# Side-chain replacements in a nanobody directed at a TtuA-like protein

The target is the 2-thiouridine synthetase TtuA-like N-terminal LIM domain-containing protein from Methanocorpusculaceae.

Target sequence: MKCSRCGNDAVIVQDYAGVALCSRHAAADIEAKAKREVRKCGGITSGEKLFIMGGGSAESHALSTLLSVILAGRRDITFTTDVASATAVVTADTLDDIAEHLLCQVCRGDAAELLAVPEKKTLRPLSVVPRTEVCFYARHHGWTGDCSTQDSSAFCSDIAAFLKTFSADHPSAAYALKRISDQLPDLYLERQNHAV

Starting nanobody, numbered sequentially along the chain: EVQLVESGGGLVQPGGSLTLSCAASGSSISGVNMAWYRQAPGKKRELVAGINPIGATEYMDSVKGRFTISRDNAKNSVYLQMNSLRAEDTAVYYCAAPIYYRLPRGKTYWGQGTLVTVSS

A model of the two together, with the target as the first chain:
């Protein structure tokens, strides 16, 4: 299969978008999506002190590599390894993590968790990128470990397995769940304001 | 689970140098924040130096220009080079890995500590 953008051999197939991408264009696509997602969530403004979340996973490696690209030439940003002193946190949550979390909380009936807004500014650059593409990006940049992740609970692990199976026949499902996850807090606040 | 083991502590004269090492096992430190803390008797544990996943560093004011934190992800290790040591640098030094996945979920992993004594 050939890259949709240049005709070289493809290494990623994006069924949700109907395209295939070579290594170069796949990495560029991931970087572009991550940059857009950061800007959508308020961007990284001057004077911010960032805590970069990570845990020794392919996702954490991909995030750190990606941030080196995104922040290239920025000298107005400081960092901390103390989350309490940070003005913003940056997470390695993938599209799948967001979709799985949303669906898991729906199936538990946990409305408070669904509507929770983080106390600290939170940037999720990978939240529009599928886990398989995050693994590609990590390996493209030297990750040699496993791309498997431990899930939190048996209940949420079952939800993750269901969503993986469902998404095989419905490639846009995770994106739809991500869209709802983004919209729910704002929609709830609008209804609270009108109900007064 | 990550396990952290410090080494390199000891007795050194004022003005001397010492290199602390922290070997991590059980998980890769690639993409992980790493830090050195210290605690002198009767004092609170304090951040000495930190290094984040992209290599950015931070230092407490009293050690700036004297201490250097570095990491070697291939060896899964973190180092603290301590130069121009002073008596007030005497403390137990701890390697730390603050690993957070989603707030408030996560924790800081700690080593056992290595004693550094600076005295004549």
């Amino acid at each position: 299969m050939k890259c949709s953008r240049c005709g070289n051999d493809a290494v990623i197939v994006q069924d949700y978008a109907g395209v295939a991408l070579c290594s170069r264009h796949a990495a560029a696509d991931i970087e572009a999506k991550a940059k857009r997602e950061v800007r959508k969530c308020g961007g990284i403004t001057s004077g911010e002190k960032l805590f970069i979340m990570g845990g020794g996973s392919a996702e954490s490696h991909a995030l750190s590599t990606l941030l080196s690209v995104i922040l290239a030439g920025r000298r107005d940003i400081t960092f901390t390894t103390d989350v309490a002193s940070a003005t913003a946190v940056v997470t390695a949550d993938t599209l799948d993590d967001i979709a799985e979390h949303l669906l898991c909380q729906v199936c538990r009936g946990d409305a408070a968790e669904l509507l929770a807004v983080p106390e600290k500014k939170t940037l999720r650059p990978l939240s529009v990128v599928p886990r398989t593409e995050v693994c590609f990006y990590a390996r493209h940049h030297g990750w040699t470990g496993d791309c498997s992740t431990q899930d939190s609970s048996a209940f949420c692990s079952d939800i993750a397995a269901f969503l993986k199976t469902f998404s095989a026949d419905h490639p846009s499902a995770a994106y739809a769940l991500k869209r709802i996850s983004d919209q729910l807090p704002d929609l709830y606040l609008e209804r609270q304001n009108h109900a007064v | 689970e990550v396990q952290l083991v410090e080494s390199g502590g000891g007795l050194v004269q004022p003005g001397g140098s010492l290199t602390l090492s922290c070997a991590a096992s059980g998980s890769s430190i690639s993409g992980v924040n790493m830090a050195w803390y210290r605690q002198a008797p009767g004092k609170k544990r304090e951040l000495v130096a930190g290094i984040n996943p992209i290599g950015a560093t931070e230092y407490m004011d009293s050690v700036k220009g004297r201490f250097t934190i570095s990491r070697d992800n291939a060896k899964n290790s973190v180092y603290l080079q301590m130069n121009s040591l002073r008596a007030e640098d005497t403390a137990v030094y701890y390697c730390a890995a603050p690993i957070y996945y989603r707030l408030p979920r996560g924790k800081t992993y700690w080593g056992q500590g290595t004693l550094v004594t600076v005295s004549s």

Binding was never measured, and every structure and outcome described here is a computational prediction.

## Round 1: I99V and Y100A

Together, I99V and Y100A greatly weaken predicted binding. In the starting design, Tyr100 of CDR3 rests against target Phe51, Met53 and Val83, whereas alanine only grazes Met53. Position 99 makes marginal contact before and after, and binder Arg102 loses its salt bridge to target Asp93. Uncovering the hydrophobic patch is the likeliest cause, although the replacements are not tested separately.

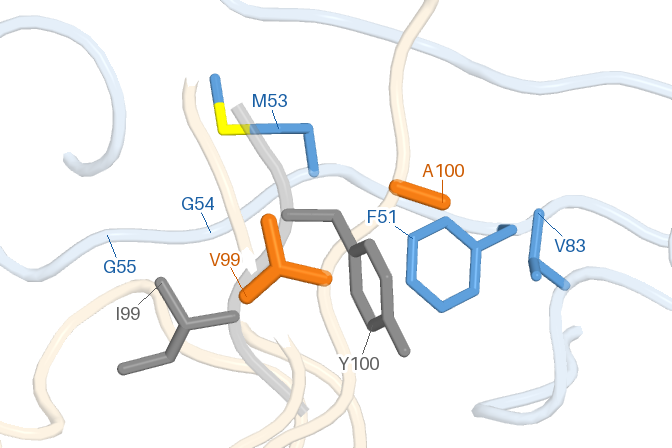
Y100A and I99V near target Phe51, Met53, Gly54 and Val83, with old side chains gray, new ones orange and target residues blue. Only one of the repeated predictions is pictured each time, with dashes for its possible hydrogen bonds; only those that persist from model to model count as bonds in the text.

## Round 2: I51L and Y100R

The pairing of I51L with Y100R counts as a loss for predicted binding. CDR2 position 51 stays at the edge of target Thr81. Binder Arg100 leaves the hydrophobic patch to form a salt bridge with target Asp151, while Arg102 again loses its own. The new charge pair apparently does not repay what is lost, and the starting design remains the parent.

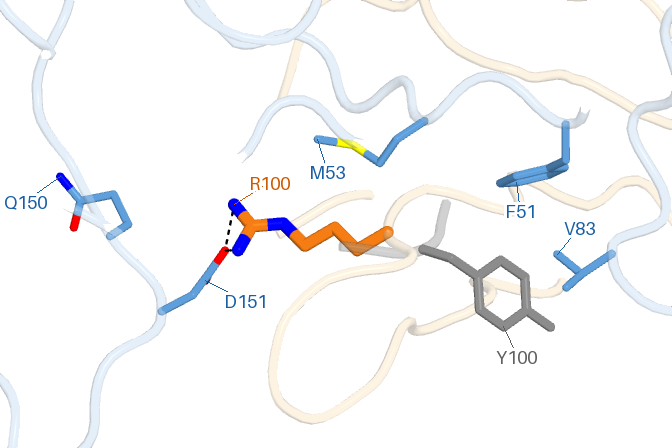
Y100R with target Phe51, Met53, Val83 and Asp151.

## Round 3: G31N

Once G31N is in place, the nanobody is predicted to bind more tightly. Gly31 of CDR1 only skims the target, but asparagine lies against helical target residues Ser60 and His61 and hydrogen-bonds to His61 and Ser64. An amide can both donate and accept hydrogen bonds, which probably suits this polar surface. This variant becomes the parent.

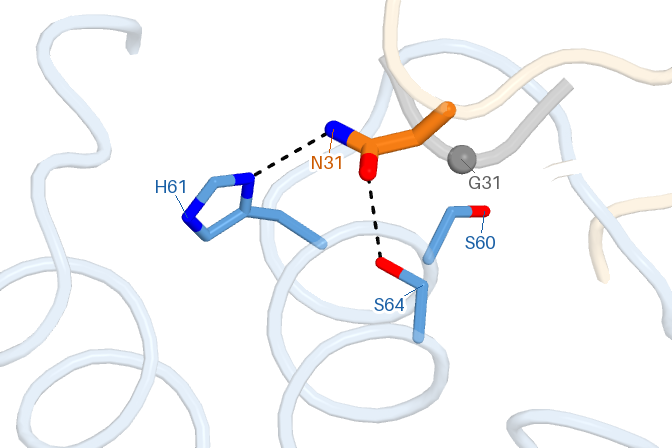
G31N beside target Ser60, His61 and Ser64.

## Round 4: Y100G and Y101T

When Y100G and Y101T are introduced into the parent, modelled binding is weakened. Binder Gly100 forms a backbone hydrogen bond with target Gly54 but has no side chain to cover Phe51 and Met53. Position 101 exchanges a hydrogen bond to target Asp151 for contact with Gly55, and binder Asn31 loses its hydrogen bonds. Any of these losses may contribute.

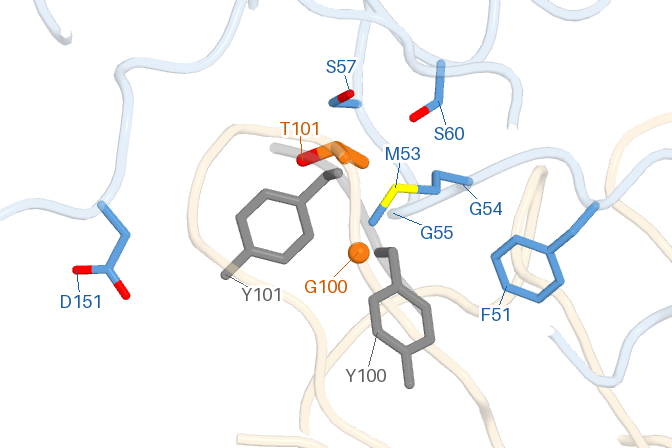
Y100G and Y101T among target Phe51, Met53, Gly54, Gly55 and Asp151.

## Round 5: I51T and E58K

I51T with E58K sharply reduces predicted binding. In the parent, Glu58 of CDR2 hydrogen-bonds to target Thr80 and Thr81, including the Thr81 backbone, while binder Ile51 hardly participates. The variant cannot be placed reliably, so its contacts are unknown. Lysine's inability to accept those hydrogen bonds is a plausible cause, but a contribution from I51T cannot be excluded.

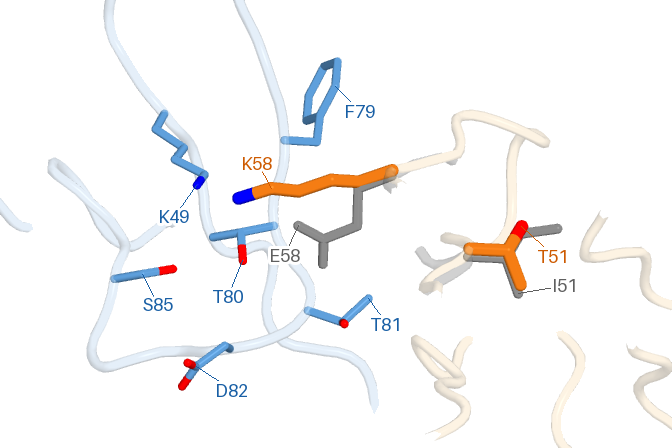
E58K and I51T, overlaid on the parent's pose, near target Lys49, Thr80 and Thr81.

## Round 6: Y100L and L103Y

The combination of Y100L and L103Y is best described as neutral for predicted binding. Binder Leu100 covers target Phe51, Met53 and Val83, suggesting that an aliphatic group can stand in for the ring. CDR3 position 103 moves from target Met53 to Val83, Val89, Pro118 and Lys120, hydrogen-bonding to the Lys120 backbone. Binder Asn31 loses its hydrogen bonds, perhaps offsetting these gains. Neither replacement is kept.

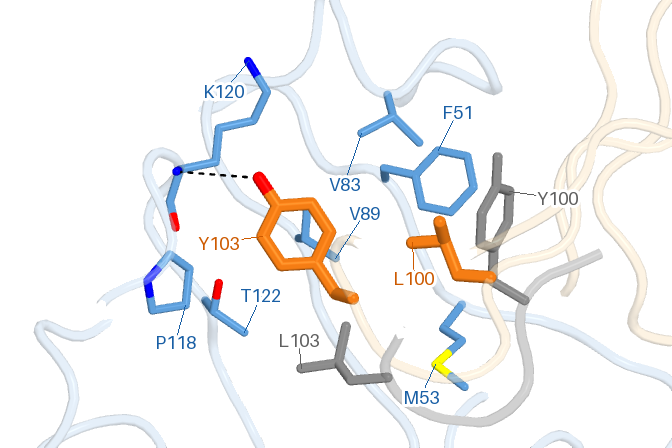
Y100L and L103Y with target Phe51, Met53, Val83, Val89, Pro118 and Lys120.

## Round 7: N52T

With N52T, the nanobody is expected to bind about as before. Asn52 of CDR2 leans on target Phe79, whereas threonine only brushes Phe79, Thr80 and Thr81. That packing seems dispensable when the substitute is small and uncharged. The parent is unchanged.

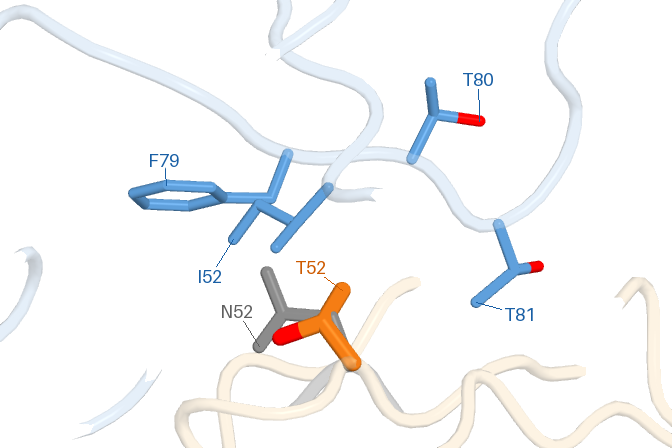
N52T beside target Phe79, Thr80 and Thr81.

## Round 8: V32I and Y101S

When V32I and Y101S enter the parent, computed binding is much weakened. In CDR1, Ile32 retains valine's contact with target Gly55 and adds Gly54. Binder Ser101 lacks tyrosine's hydrogen bond to target Asp151, and binder Asn31 loses its bond to target Ser64. Crowding at the target's glycine loop or the shorter reach of serine could be responsible.

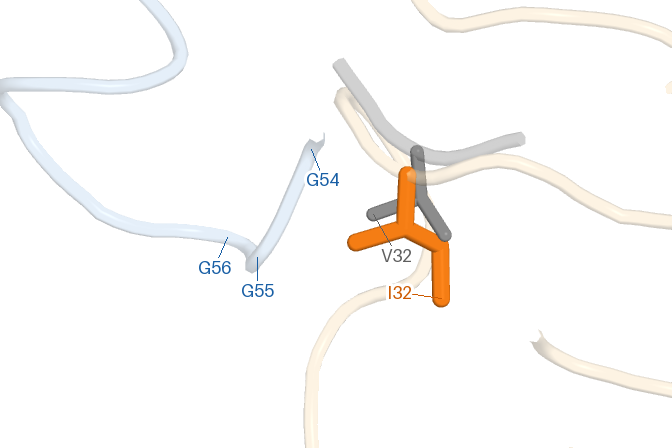
V32I against target Gly54, Gly55 and Gly56.

## Round 9: E58N

E58N weakens predicted binding. Asparagine sits against target Phe79 and Thr80 but makes none of glutamate's hydrogen bonds to Thr80 and Thr81. Binder Asn31 also switches its bonds from target His61 and Ser64 to the backbone of Gly56 and Ser57. This isolated replacement suggests that glutamate's length, its carboxylate, or both help to hold the interface in register.

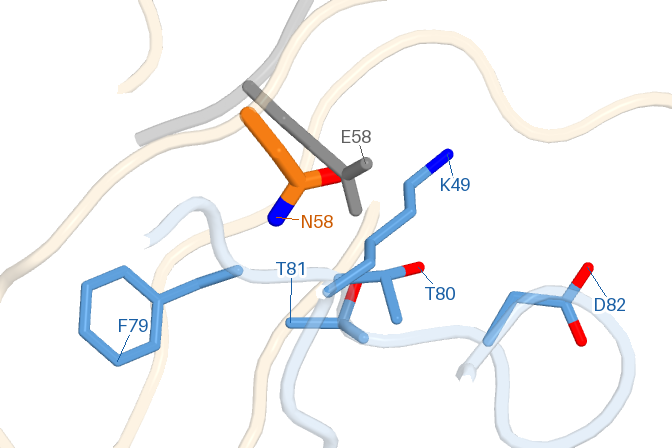
E58N near target Phe79, Thr80 and Thr81.

## Round 10: N52D

N52D amounts to a heavy loss for predicted binding. Aspartate gives up asparagine's packing against target Phe79 and finds no stable partner, although binder Leu103 gains contact with target Arg124. Since aspartate matches asparagine in size and threonine is tolerated, the likely problem is an uncompensated charge near a nonpolar surface.

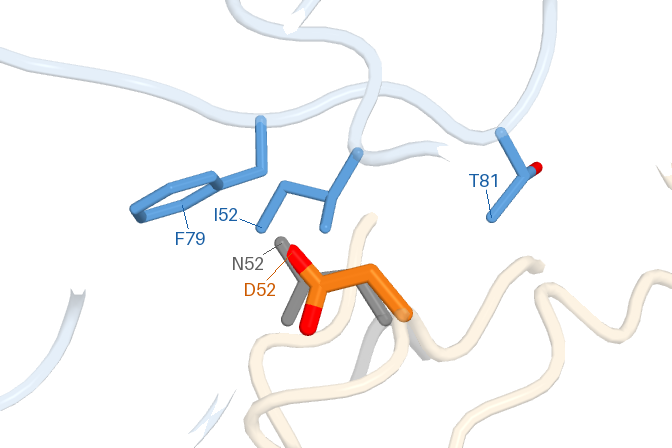
N52D with target Ile52, Phe79 and Thr81.

## Round 11: P53N

Once it carries P53N, the nanobody is predicted to bind more loosely. This CDR2 position keeps its contact with target Ile52 and gains a hydrogen bond to the target's Met53 backbone. However, binder Asn31 loses its packing against target Ser60 and its bond to Ser64, and binder Asn33 no longer rests on target Phe51. Proline's rigidity may support the fit of neighbouring CDR1.

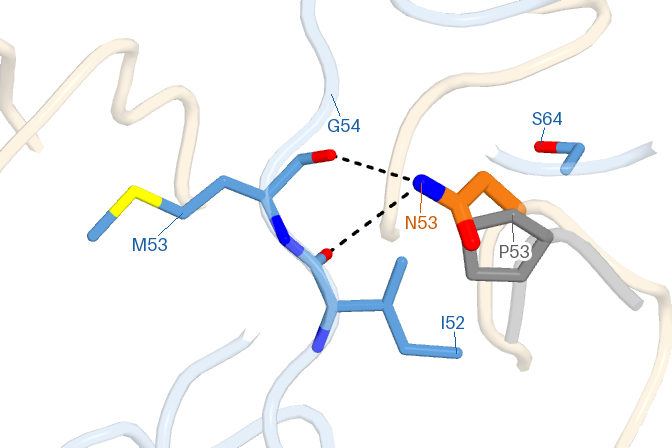
P53N beside target Ile52, Met53 and Ser64.

## Round 12: G55D and P98I

When G55D and P98I are made in the parent, predicted binding is improved. Pro98 of CDR3 only grazes target Phe51, whereas isoleucine packs against it, and binder Arg102 gains a salt bridge to target Glu100. CDR2 position 55 has no persistent target contact in either form. Better hydrophobic packing or a freer CDR3 backbone could explain the gain, but neither replacement can be credited alone. Both pass into the new parent.

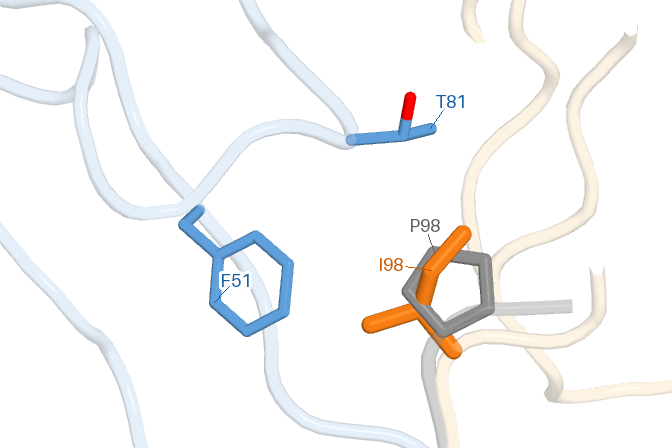
P98I next to target Phe51 and Thr81.

## Round 13: N33L and E58T

N33L with E58T severely weakens modelled binding. In the parent, Asn33 of CDR1 contacts target Phe51 and Thr81 and hydrogen-bonds to the Ile52 backbone. A leucine side chain cannot make that bond, and threonine may be too short to reach the partners of binder Glu58. No dependable pose emerges to check either explanation.

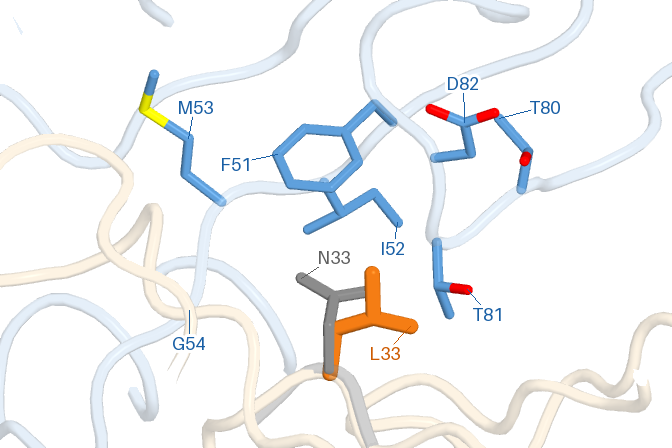
N33L, overlaid on the parent's pose, near target Phe51, Ile52 and Thr81.

## Round 14: N52K

N52K ranks as a major loss for predicted binding. Binder Asn52 only lightly touches target Ile52, Phe79 and Thr81 in this parent, and the variant's placement is uncertain, so contacts alone do not explain the result. Taken with N52D and N52T, it suggests that the site tolerates neither charge, and lysine's length may add to the difficulty.

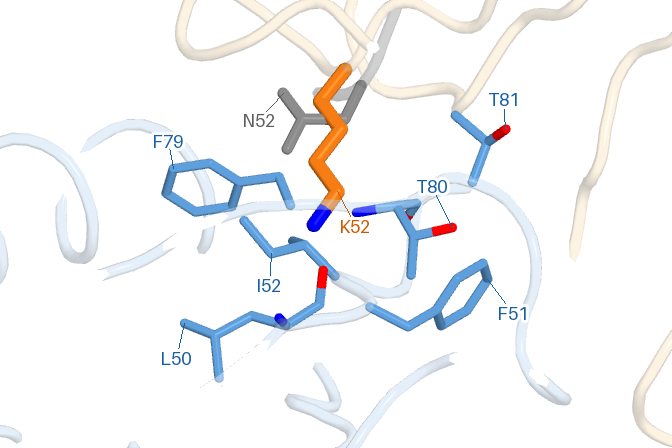
N52K, overlaid on the parent's pose, with target Ile52, Phe79 and Thr81.

## Round 15: A56L

With A56L, the nanobody is expected to bind more loosely. Both alanine and leucine at this CDR2 position lie against target Phe79, so the contacts offer no clear reason. The larger side chain may simply fit less comfortably.

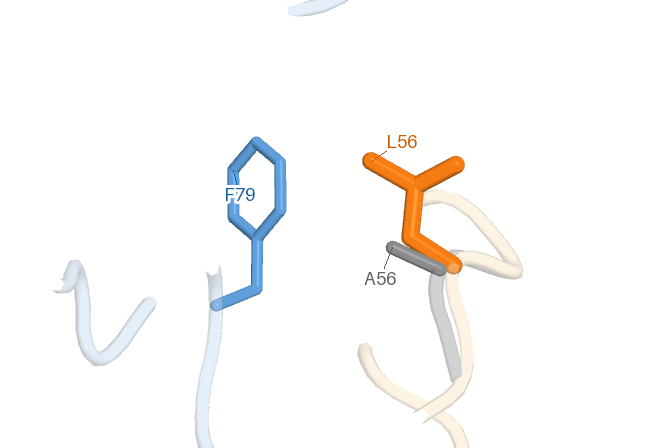
A56L against target Phe79.

## The best design and what the target favors

The best design carries G31N, G55D and P98I. Its interface is modelled with confidence, and its predicted binding is far better than that of the starting nanobody.

Final sequence: EVQLVESGGGLVQPGGSLTLSCAASGSSISNVNMAWYRQAPGKKRELVAGINPIDATEYMDSVKGRFTISRDNAKNSVYLQMNSLRAEDTAVYYCAAIIYYRLPRGKTYWGQGTLVTVSS

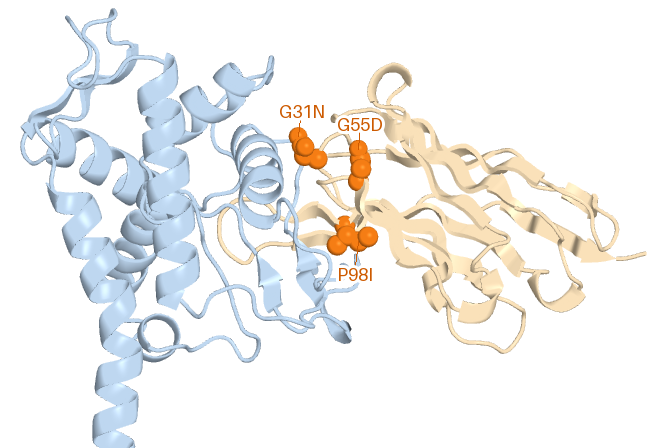
The final complex, with the target pale blue, the binder pale orange and side chains that differ from the start as orange spheres.

The predictions favor substantial hydrophobic side chains over target Phe51, Met53 and Val83, supplied by binder Tyr100 with Ile98 alongside. Leucine is tolerated at position 100, at least together with L103Y. Around this patch they favor well-placed polar groups: binder Asn31 at target His61 and Ser64, binder Asn33 at the target's Ile52 backbone, and binder Glu58 at target Thr80 and Thr81. Binder Arg102, never itself replaced, forms salt bridges with target Asp97 and Glu100 in the final model.

Near target Ile52 and Phe79, where binder Ile54 also packs, the models prefer a small uncharged residue at binder position 52, proline at 53 and alanine at 56. They disfavor charge at 52, added bulk at 56 and loss of glutamate at 58. On the weaker evidence of paired replacements, they also disfavor small or charged residues at 100 and shortening of Tyr101. A new hydrogen bond or salt bridge does not by itself improve predicted binding when established contacts are lost along the way.